Side-chain edits to a minibinder against 4-diphosphocytidyl-2-C-methyl-D-erythritol kinase

The target is 4-diphosphocytidyl-2-C-methyl-D-erythritol kinase from Bacteroidota, an enzyme of the non-mevalonate pathway to isoprenoids. The site lies mostly on β-strands, with contributions from loops and a helix, and it mixes hydrophobic, polar and charged side chains.

Target sequence: MIVFPNAKINLGLQVKAKRPDGFHDLETVFFPINCTDMLEAVRAEEFAFTTSGLPIDAASEHNLCIKAWNILAKDFSLSPVKMHLHKQIPMGAGLGGGSSDGAFTLLLINKLFKLELSEELLINYALQLGSDCPFFIQNKPVFATGRGEIMEPVEIPSMKGKKILLVNPALHISTREAFDQLELKGGSSDLRVVVKEPVERWRDGGMEGWRDGEMEGWRDGGMENDFEAGAIARFPEIAQIREELYKQGALYAAMTGTGSTVFGIFNEVPAGWEKHFPTHYRCMATTMA

Starting sequence of the 93-residue minibinder: MRKATVVERDEENGVITLAVAFELDSGQQVFANLQLLPDGDVNSAFRDDSEDPTHYTVIPAENVTMERLGENRFRVKAEVEGEPYEIEAEVED

Predicted structure:
């Protein structure tokens, strides 16, 4: 049995106050994209897990596919499986690839063993894997709060028919590093309102400077990723990618998650767009999942 | 055009997952795992026909398209190792 764990992007990301448990509250729109891994499992006499494609650096005890298997296999006394994960989504790239792989392992095992688990139960298992994993069980555009696990469905009509270009510069930014570089701004815009506007109005630094538009110059600001400024200060390549995507005709461009992947939203994929980036960058064109 | 053996089919929420087997001109057996999305985009992974997923080799494929011809009929086009293939798959009842 095979599944295709997809990636996500963040349409805005606002880091809020620090929680008593030491985590930060965040607000973001998770948006599913059709850039995928491949995960296959069969029933077998002994458990095995193998990988191909892009390298995975996490130790086996931190692998979310193995963790997802172990949780379900224990709770339901499952017979062994052999699993293979073919990686195409760059790890640690702000695309949620590892969380998606874990969540899709739950979905795959549920189906393979005919467990008939409800969505609610699958979300509860996904939450044990990580705060981003529940999103991939629903796999729809959501406004997310808390650590990303509190989800409210959102309609984004302006994304219909849009193309999404991804540029990964092969730069690693750990979650710890992202927060160390963060300048807390206190969040200014309601992302649920911003995403309902045309995509070209999401642009960072949007409508400031309007003279008659006192209201237009006083909007809550555009869609921003609070981790982006700190990441650019350390890796100017991120800003260079964003600028190049705008030169290619992007309606909006931003870093996703904690980086380092930068996305651009387009009406159409520009011919030869990859040629404007170094050959070691991973360039992908995709759409909404 | 080639006829592929349908190994697995699933359809949920407008997403069609299809696993098909066919032979290359070289004589190599291929499993093509395909996901047709509601917007017509395709996710795919091509591999050898190993029954053990922990021992298979991914086969390079590019320009993969999948078209629904009828309720149970599909056409797949792909460049596999640089060579063009057109494959028809029919899911039997």
């Amino acid at each position: 049995m095979i599944v295709f764990p997809n990636a996500k992007i963040n349409l805005g990301l606002q880091v809020k106050a620090k929680r008593p448990d030491g985590f930060h509250d965040l607000e973001t729109v998770f948006f599913p994209i059709n850039c995928t891994d491949m995960l296959e499992a069969v029933r077998a006499e002994e458990f095995a897990f193998t990988t191909s494609g892009l390298p995975i650096d996490a130790a086996s005890e931190h692998n979310l596919c193995i963790k997802a298997w172990n949780i379900l296999a224990k709770d339901f006394s499952l017979s062994p499986v052999k699993m293979h994960l073919h990686k195409q989504i760059p790890m640690g790239a702000g695309l949620g690839g590892g969380s998606s792989d874990g969540a899709f392992t739950l979905l795959l095992i549920n189906k393979l063993f005919k467990l008939e688990l409800s969505e609610e139960l699958l979300i509860n298992y996904a939450l044990q894997l990580g705060s981003d994993c529940p999103f991939f069980i629903q796999n729809k555009p959501v406004f997310a709060t808390g650590r990303g696990e509190i989800m409210e469905p959102v309609e984004i009509p302006s994304m219909k028919g849009k193309k999404i270009l991804l540029v990964n510069p092969a730069l690693h930014i750990s979650t710890r590093e992202a927060f160390d570089q963060l300048e807390l701004k206190g969040g200014s815009s309601d992302l649920r309102v911003v995403v309902k506007e045309p995509v070209e109005r999401w642009r960072d630094g949007g409508m400031e400077g309007w003279r008659d538009g006192e209201m237009e110059g006083w909007r809550d600001g555009g869609m921003e990723n609070d981790f982006e400024a700190g990441a650019i200060a350390r890796f100017p390549e991120i800003a260079q990618i964003r600028e190049e995507l705008y030169k290619q005709g992007a309606l909006y461009a931003a870093m996703t998650g904690t980086g380092s992947t930068v996305f651009g939203i387009f009406n159409e994929v520009p011919a030869g767009w990859e040629k404007h980036f170094p050959t070691h960058y991973r360039c992908m064109a995709t759409t909404m999942a | 055009m080639r006829k592929a053996t349908v190994v697995e089919r699933d359809e949920e929420n407008g997403v069609i997952t299809l696993a098909v087997a066919f032979e290359l001109d070289s004589g190599q057996q291929v499993f093509a795992n395909l996901q047709l999305l509601p917007d017509g985009d395709v996710n795919s992974a091509f591999r050898d026909d190993s029954e053990d997923p922990t021992h298979y080799t991914v086969i390079p494929a590019e320009n993969v398209t999948m078209e629904r011809l009828g309720e149970n009929r599909f056409r797949v086009k792909a460049e596999v190792e640089g060579e063009p293939y057109e494959i028809e798959a029919e899911v039997e009842d």

The structures and outcomes described here are all model predictions, so experiments might show different effects on binding.

In the starting complex, the binder's third and fourth strands lie against target residues including Ile2, Phe4, Asn34, Met38 and Glu40. A following loop reaches the target's Thr50, Lys82, His84 and His86, while acidic residues on the first strand pair with target Lys111. Each mutant is made from, and compared with, the baseline, which is the best design so far and initially the starting one.

1. Changing threonine 54 to glycine in the binder's loop is computed to be unfavorable, and the edit is not kept. The threonine rests against target Ala48, Thr50 and Lys82, whereas glycine only grazes Thr50 and His84. Binder Asp52 and Pro53 also lose their packing against target Lys82 and Glu40, respectively. Glycine has no side chain and frees the backbone, so it probably loosens a stretch that threonine helps to seat.

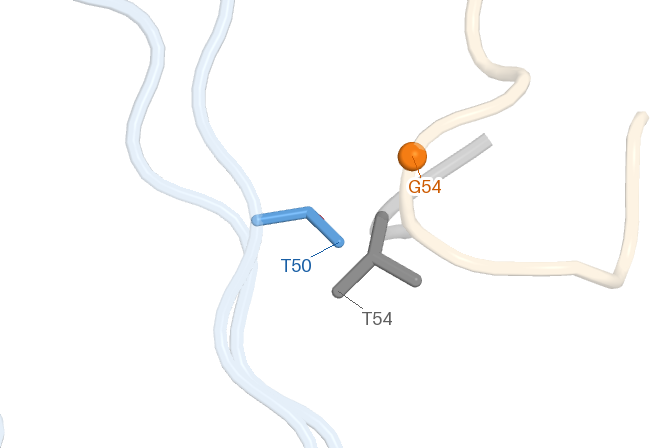
Threonine 54 to glycine near target Thr50, with the old binder laid onto the new pose, the old side chain gray, the new residue orange and the target blue. Dashes in these pictures mark polar contacts in a single prediction; some don't hold up in repeat predictions, and the text doesn't count them.

2. The edit of aspartate 10 to serine, on the binder's first strand, leaves the prediction about level, and the baseline stands. The salt bridge to target Lys111 disappears, and serine finds no lasting partner. Binder Glu12 pairs with the same lysine, which may explain why the loss is tolerated.

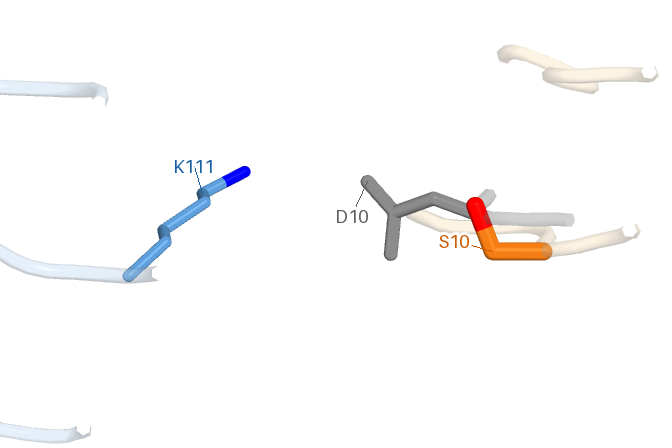
Aspartate 10 to serine, shown with target Lys111.

3. With arginine 9 changed to phenylalanine, also on the first strand, the modelled interaction gets much stronger, and this mutant becomes the baseline. Neither side chain has a steady contact with the target. Nearby, however, binder Glu8 gains a hydrogen bond to the backbone of target Ile2, and binder Thr17 comes to rest against that isoleucine. Phenylalanine suits β-strands and may settle this part of the sheet, so the benefit appears to be indirect.

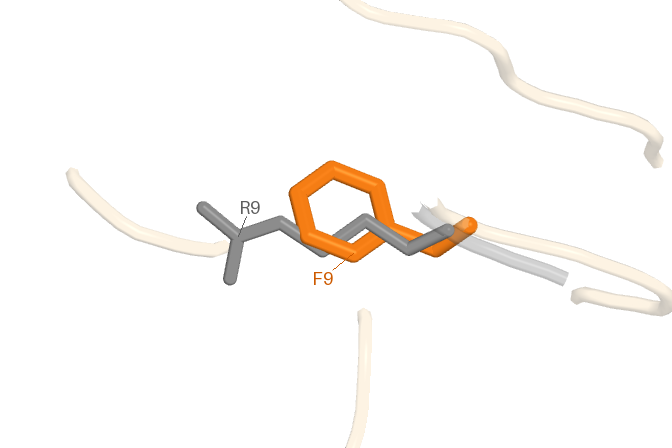
Arginine 9 to phenylalanine, with no target residue near enough to draw.

4. Lengthening aspartate 48 to glutamate on the fourth strand has a positive predicted effect, and the edit joins Phe9 in the baseline. Again, neither residue engages the target itself. Binder Asn33 gains a hydrogen bond to target Glu40 and binder Tyr56 extends its packing to target Ser52 and His86, while binder Pro53 draws away from target Lys82. Since the charge is unchanged, the longer side chain or its greater strand preference may adjust how the sheet and loop sit.

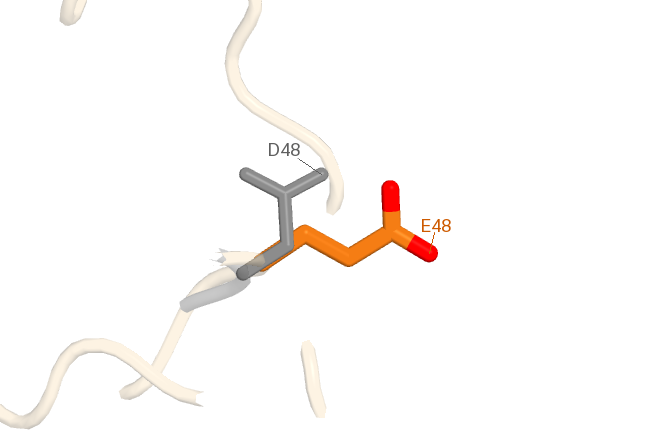
Aspartate 48 to glutamate, with no target residue within drawing range.

5. Replacing valine 58 with threonine in the loop makes no appreciable difference to the prediction, so valine stays. Valine leans on target His86, while the similarly shaped but more polar threonine only brushes Ser52 and His86. The hydrogen bond from binder Asn33 to target Glu40 is lost, as is the contact of binder Ala45 with His86. Neither therefore seems essential.

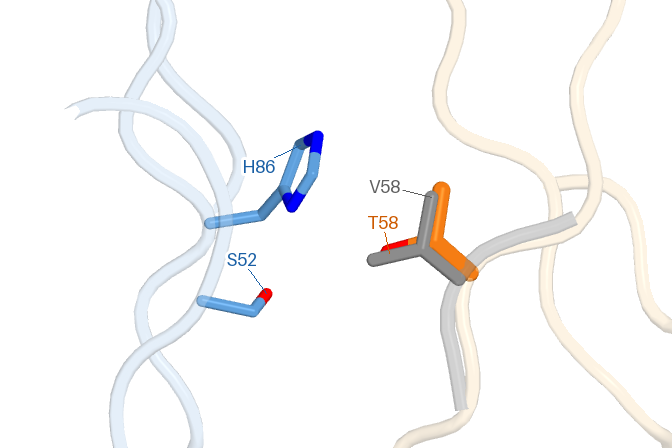
Valine 58 to threonine, beside target Ser52 and His86.

6. The mutant taking glutamine 35 to isoleucine, on the third strand, comes out far behind in the prediction and is set aside. Both residues lie against target Phe4, which binder Ala45 now touches too. However, binder Glu8 and Thr17 lose their hold on target Ile2, and binder Asn33 leaves target Met38. Isoleucine branches close to the backbone and may shift the sheet where the slender, polar glutamine fits easily. An aromatic neighbor does not necessarily call for a more hydrophobic partner.

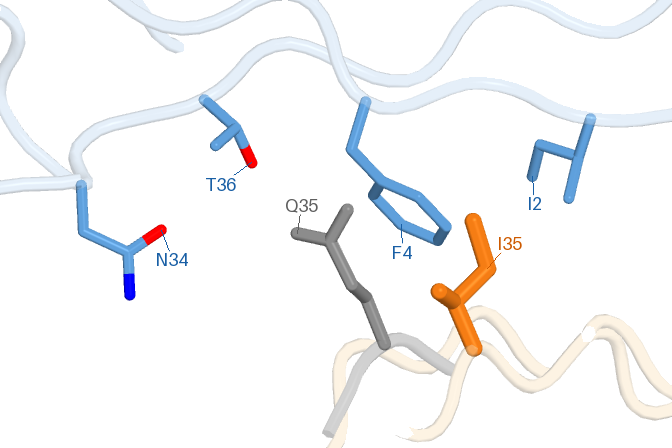
Glutamine 35 to isoleucine, among target Ile2, Phe4, Asn34 and Thr36.

7. Changing alanine 45 to serine on the fourth strand makes the design far less likely to bind, by the model, and alanine is retained. Its methyl group sits against target Met38 and His86, whereas serine keeps only Met38. Binder Glu8 also loses its hydrogen bond to target Ile2, and binder Asn33 its packing on Met38. A likely cause is the cost of placing a hydroxyl in a snug, largely nonpolar spot without a partner to replace water.

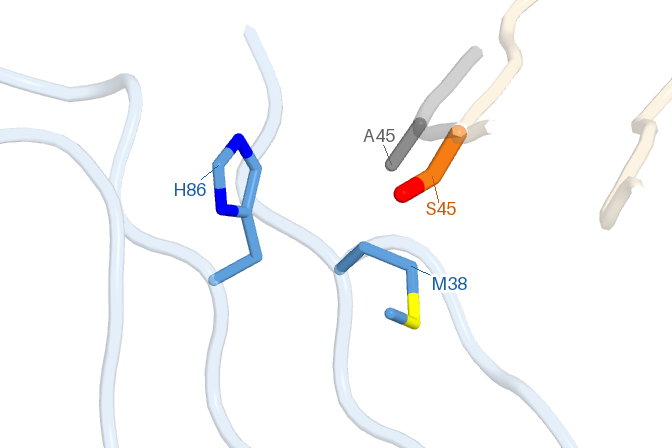
Alanine 45 to serine, with target Met38 and His86.

8. When threonine 54 goes to asparagine in the loop, the modelled interaction gets weaker, and the baseline is unchanged. Asparagine forms hydrogen bonds to target Thr50 and the backbone of Met83, and still lies against Thr50 and Lys82, but it gives up Ala48. Binder Asp52 loses its packing on Lys82, as it does with glycine here, and binder Asn33 loses its bond to target Glu40. Together, the two edits suggest that threonine's compact, branched shape matters more than added hydrogen bonds.

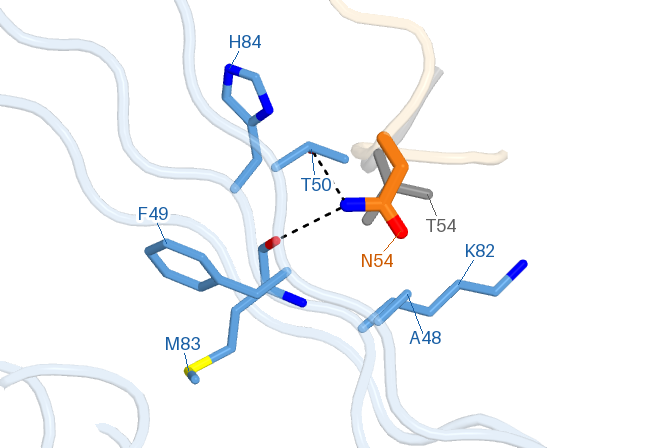
Threonine 54 to asparagine, surrounded by target Ala48, Phe49, Thr50, Lys82, Met83 and His84.

9. The edit of leucine 37 to tyrosine, on the third strand, is computed to be strongly unfavorable and is dropped. Leucine fits against target Asn34, but tyrosine makes no stable contact. Farther away, binder Ala45 parts from target His86 and binder Tyr56 from target Ser52. The longer, rigid ring probably cannot occupy the leucine's space, and the disturbance seems to spread across the interface.

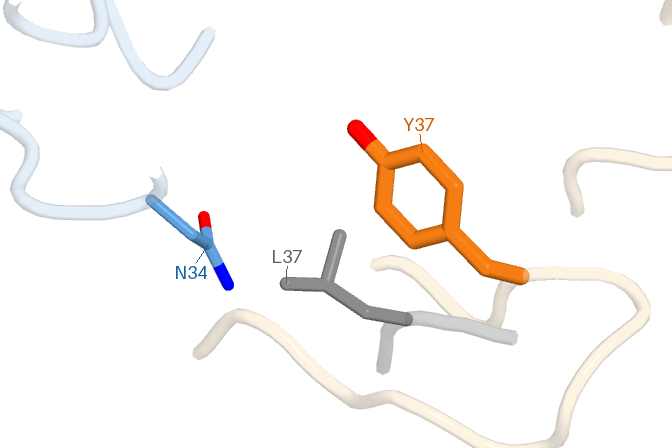
Leucine 37 to tyrosine, shown with target Asn34.

10. Changing phenylalanine 31 to arginine on the third strand puts the design ahead in the prediction, and Arg31 is carried forward with Phe9 and Glu48. Both side chains only skim target Glu40, so the contacts do not explain the gain. Longer-range attraction between arginine and the glutamate is plausible, although no salt bridge appears.

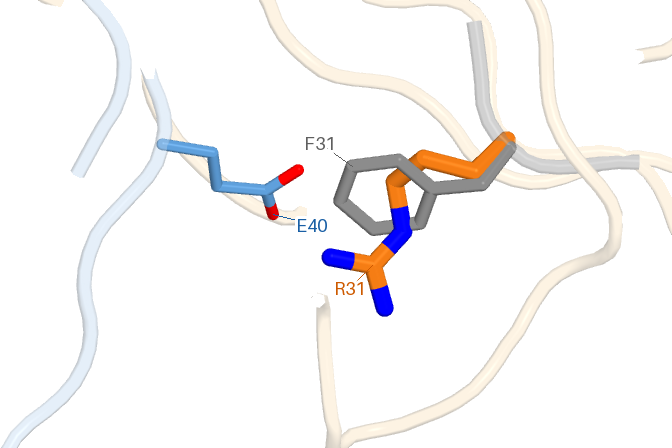
Phenylalanine 31 to arginine, near target Glu40.

11. The predicted effect of glutamate 51 to isoleucine, in the loop, is neutral, and glutamate remains. Each makes only glancing contact with target Val42. The position is probably too peripheral for a hydrophobic side chain to bury useful surface.

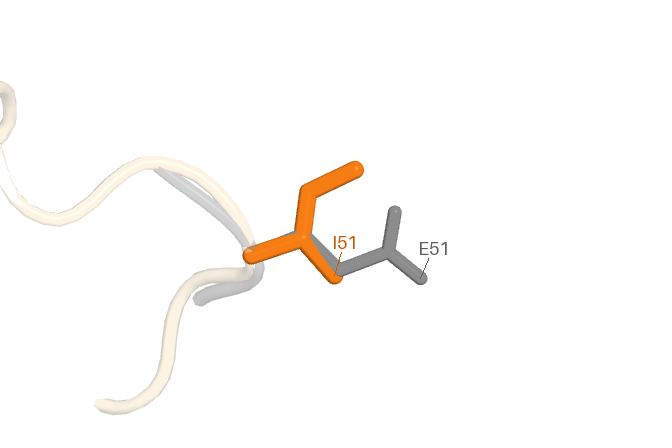
Glutamate 51 to isoleucine, with no target residue close enough to show.

12. With glutamate 8 changed to methionine on the first strand, the modelled interaction is about as strong as before, and the edit is not adopted. Glutamate lies against target Met1 and hydrogen-bonds to the backbone of Ile2, while methionine packs against both residues. Nonpolar contact may compensate for the lost bond, or the bond may be worth little.

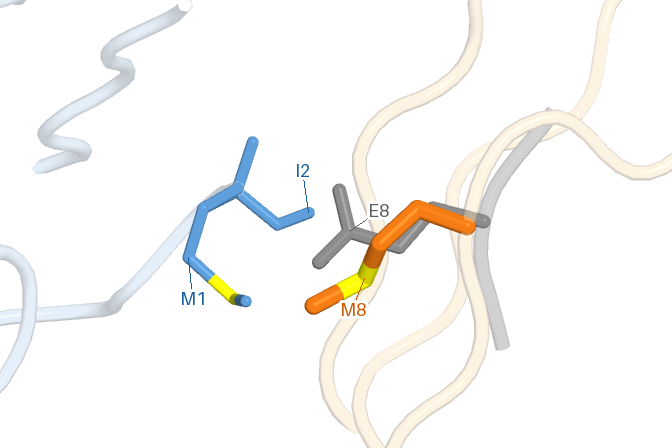
Glutamate 8 to methionine, alongside target Met1 and Ile2.

13. Taking the same glutamate 8 to valine also comes out level in the prediction, leaving the baseline in place. The short valine loses target Met1 and the backbone hydrogen bond, and scarcely reaches Ile2. The bond from binder Asn33 to target Glu40 goes as well. This tolerance suggests that the Glu8 hydrogen bond contributes little and is unlikely to be the main reason Phe9 helps.

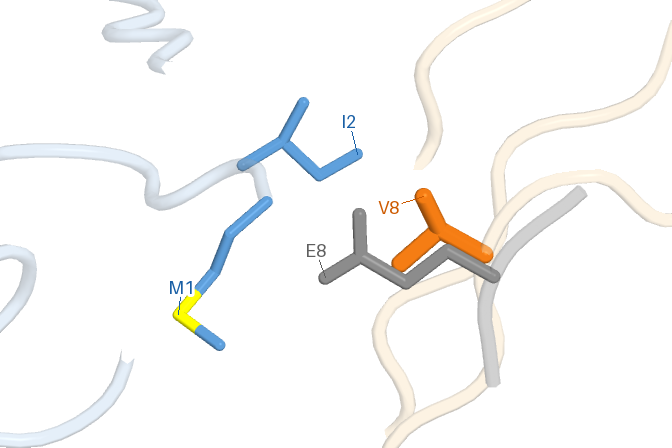
Glutamate 8 to valine, alongside target Met1 and Ile2.

14. Changing aspartate 39 to leucine, in the loop between the third and fourth strands, is computed to be neutral and is not carried forward. Aspartate lightly touches target Thr287, and leucine has no consistent contact. The added hydrophobic surface apparently finds nothing to cover.

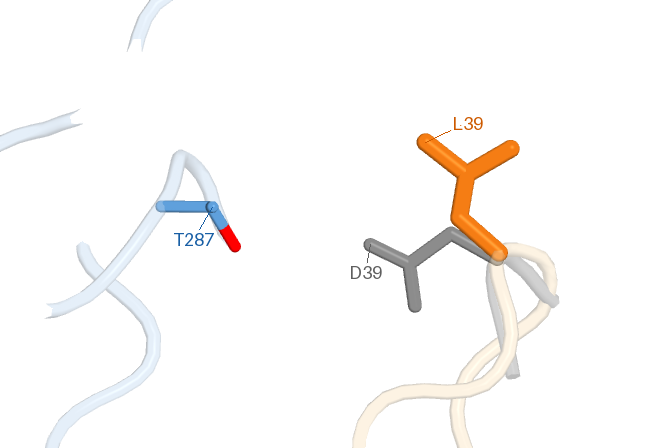
Aspartate 39 to leucine, shown with target Thr287.

15. The edit of glutamate 81 to asparagine, in a loop late in the binder chain, leaves the design about as likely to bind, by the model, so glutamate is kept. Neither residue holds a contact with the target, consistent with the charge here mattering little.

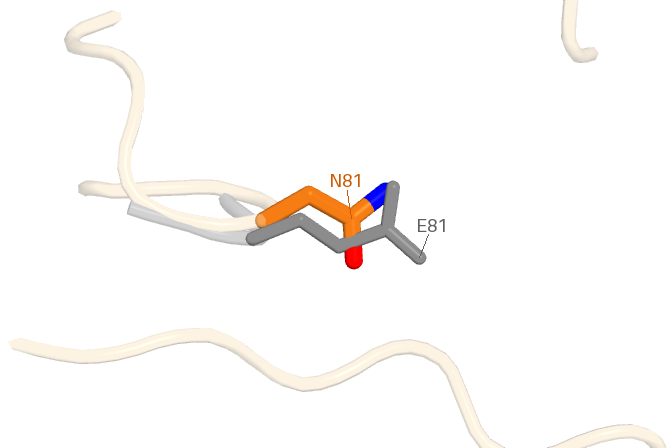
Glutamate 81 to asparagine, with no target residue near enough to appear.

16. When aspartate 39 goes to histidine, the prediction hardly moves and the baseline holds. Like leucine, histidine gives up the faint contact with target Thr287 and gains no steady replacement. Acidic, aliphatic and aromatic side chains fare alike, suggesting that this loop position contributes little.

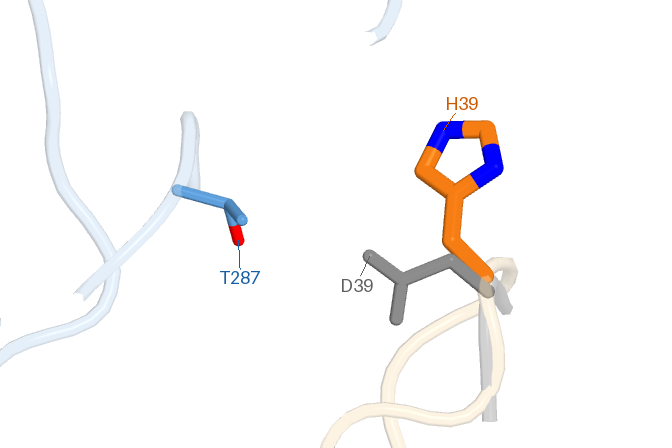
Aspartate 39 to histidine, shown with target Thr287.

17. Shortening aspartate 41 to serine on the fourth strand has essentially no predicted effect, and aspartate stays. Its hydrogen bond to target Thr287 is exchanged for one from serine to target Asn34. One small polar contact seems able to stand in for the other.

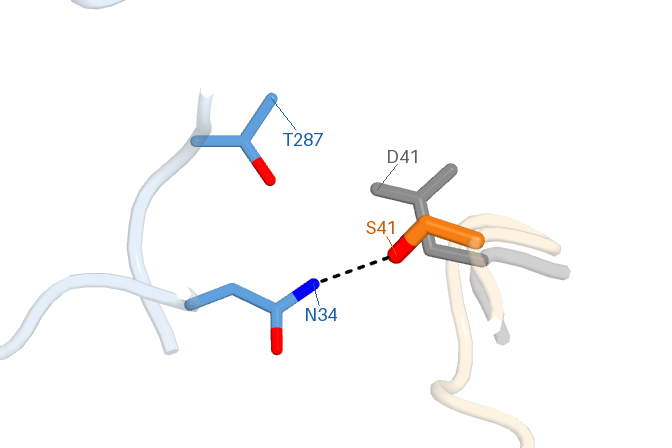
Aspartate 41 to serine, with target Asn34 and Thr287.

The best design overall is mutant 10, which combines arginine 9 to phenylalanine, aspartate 48 to glutamate and phenylalanine 31 to arginine. It comes out far ahead of the starting design in the prediction, and its interface is modelled with confidence.

Final sequence: MRKATVVEFDEENGVITLAVAFELDSGQQVRANLQLLPDGDVNSAFREDSEDPTHYTVIPAENVTMERLGENRFRVKAEVEGEPYEIEAEVED

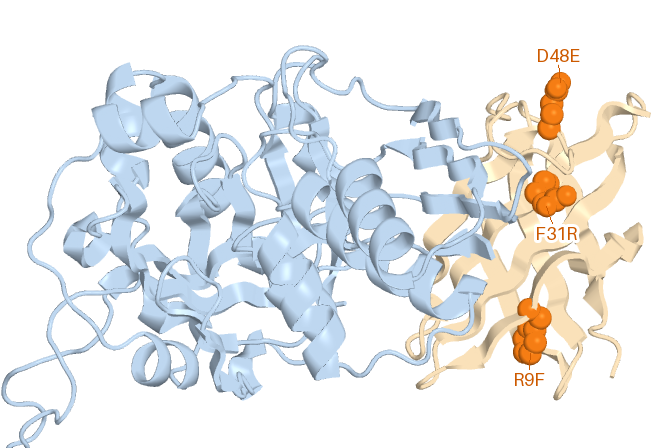
The whole final complex, with the target pale blue, the binder pale orange and the side chains that differ from the start as orange spheres.

The predictions favor a binder whose third and fourth strands fit the target closely: a slender glutamine at position 35 against target Phe4, a leucine at 37 against target Asn34, and a small, nonpolar alanine at 45 against target Met38 and His86. In the loop, they favor threonine at 54, seated on target Ala48, Thr50 and Lys82. Binder Asn43 bonds to target Asn34, binder Arg47 pairs with target Glu40, and binder Tyr56 spans target Met38, Ser52, His84 and His86, although no mutant tests these side chains. Around this core, the model prefers Phe9, Arg31 and Glu48 in the binder, none of which makes a firm target contact, and it tolerates the edits tried at positions 8, 10, 39, 41, 51, 58 and 81.

The predictions argue against β-branched isoleucine at binder position 35, bulky tyrosine at 37, a serine hydroxyl at 45, and glycine or asparagine at 54. On this surface, preserving the fit of the central side chains appears to count for more than adding hydrophobicity or hydrogen bonds.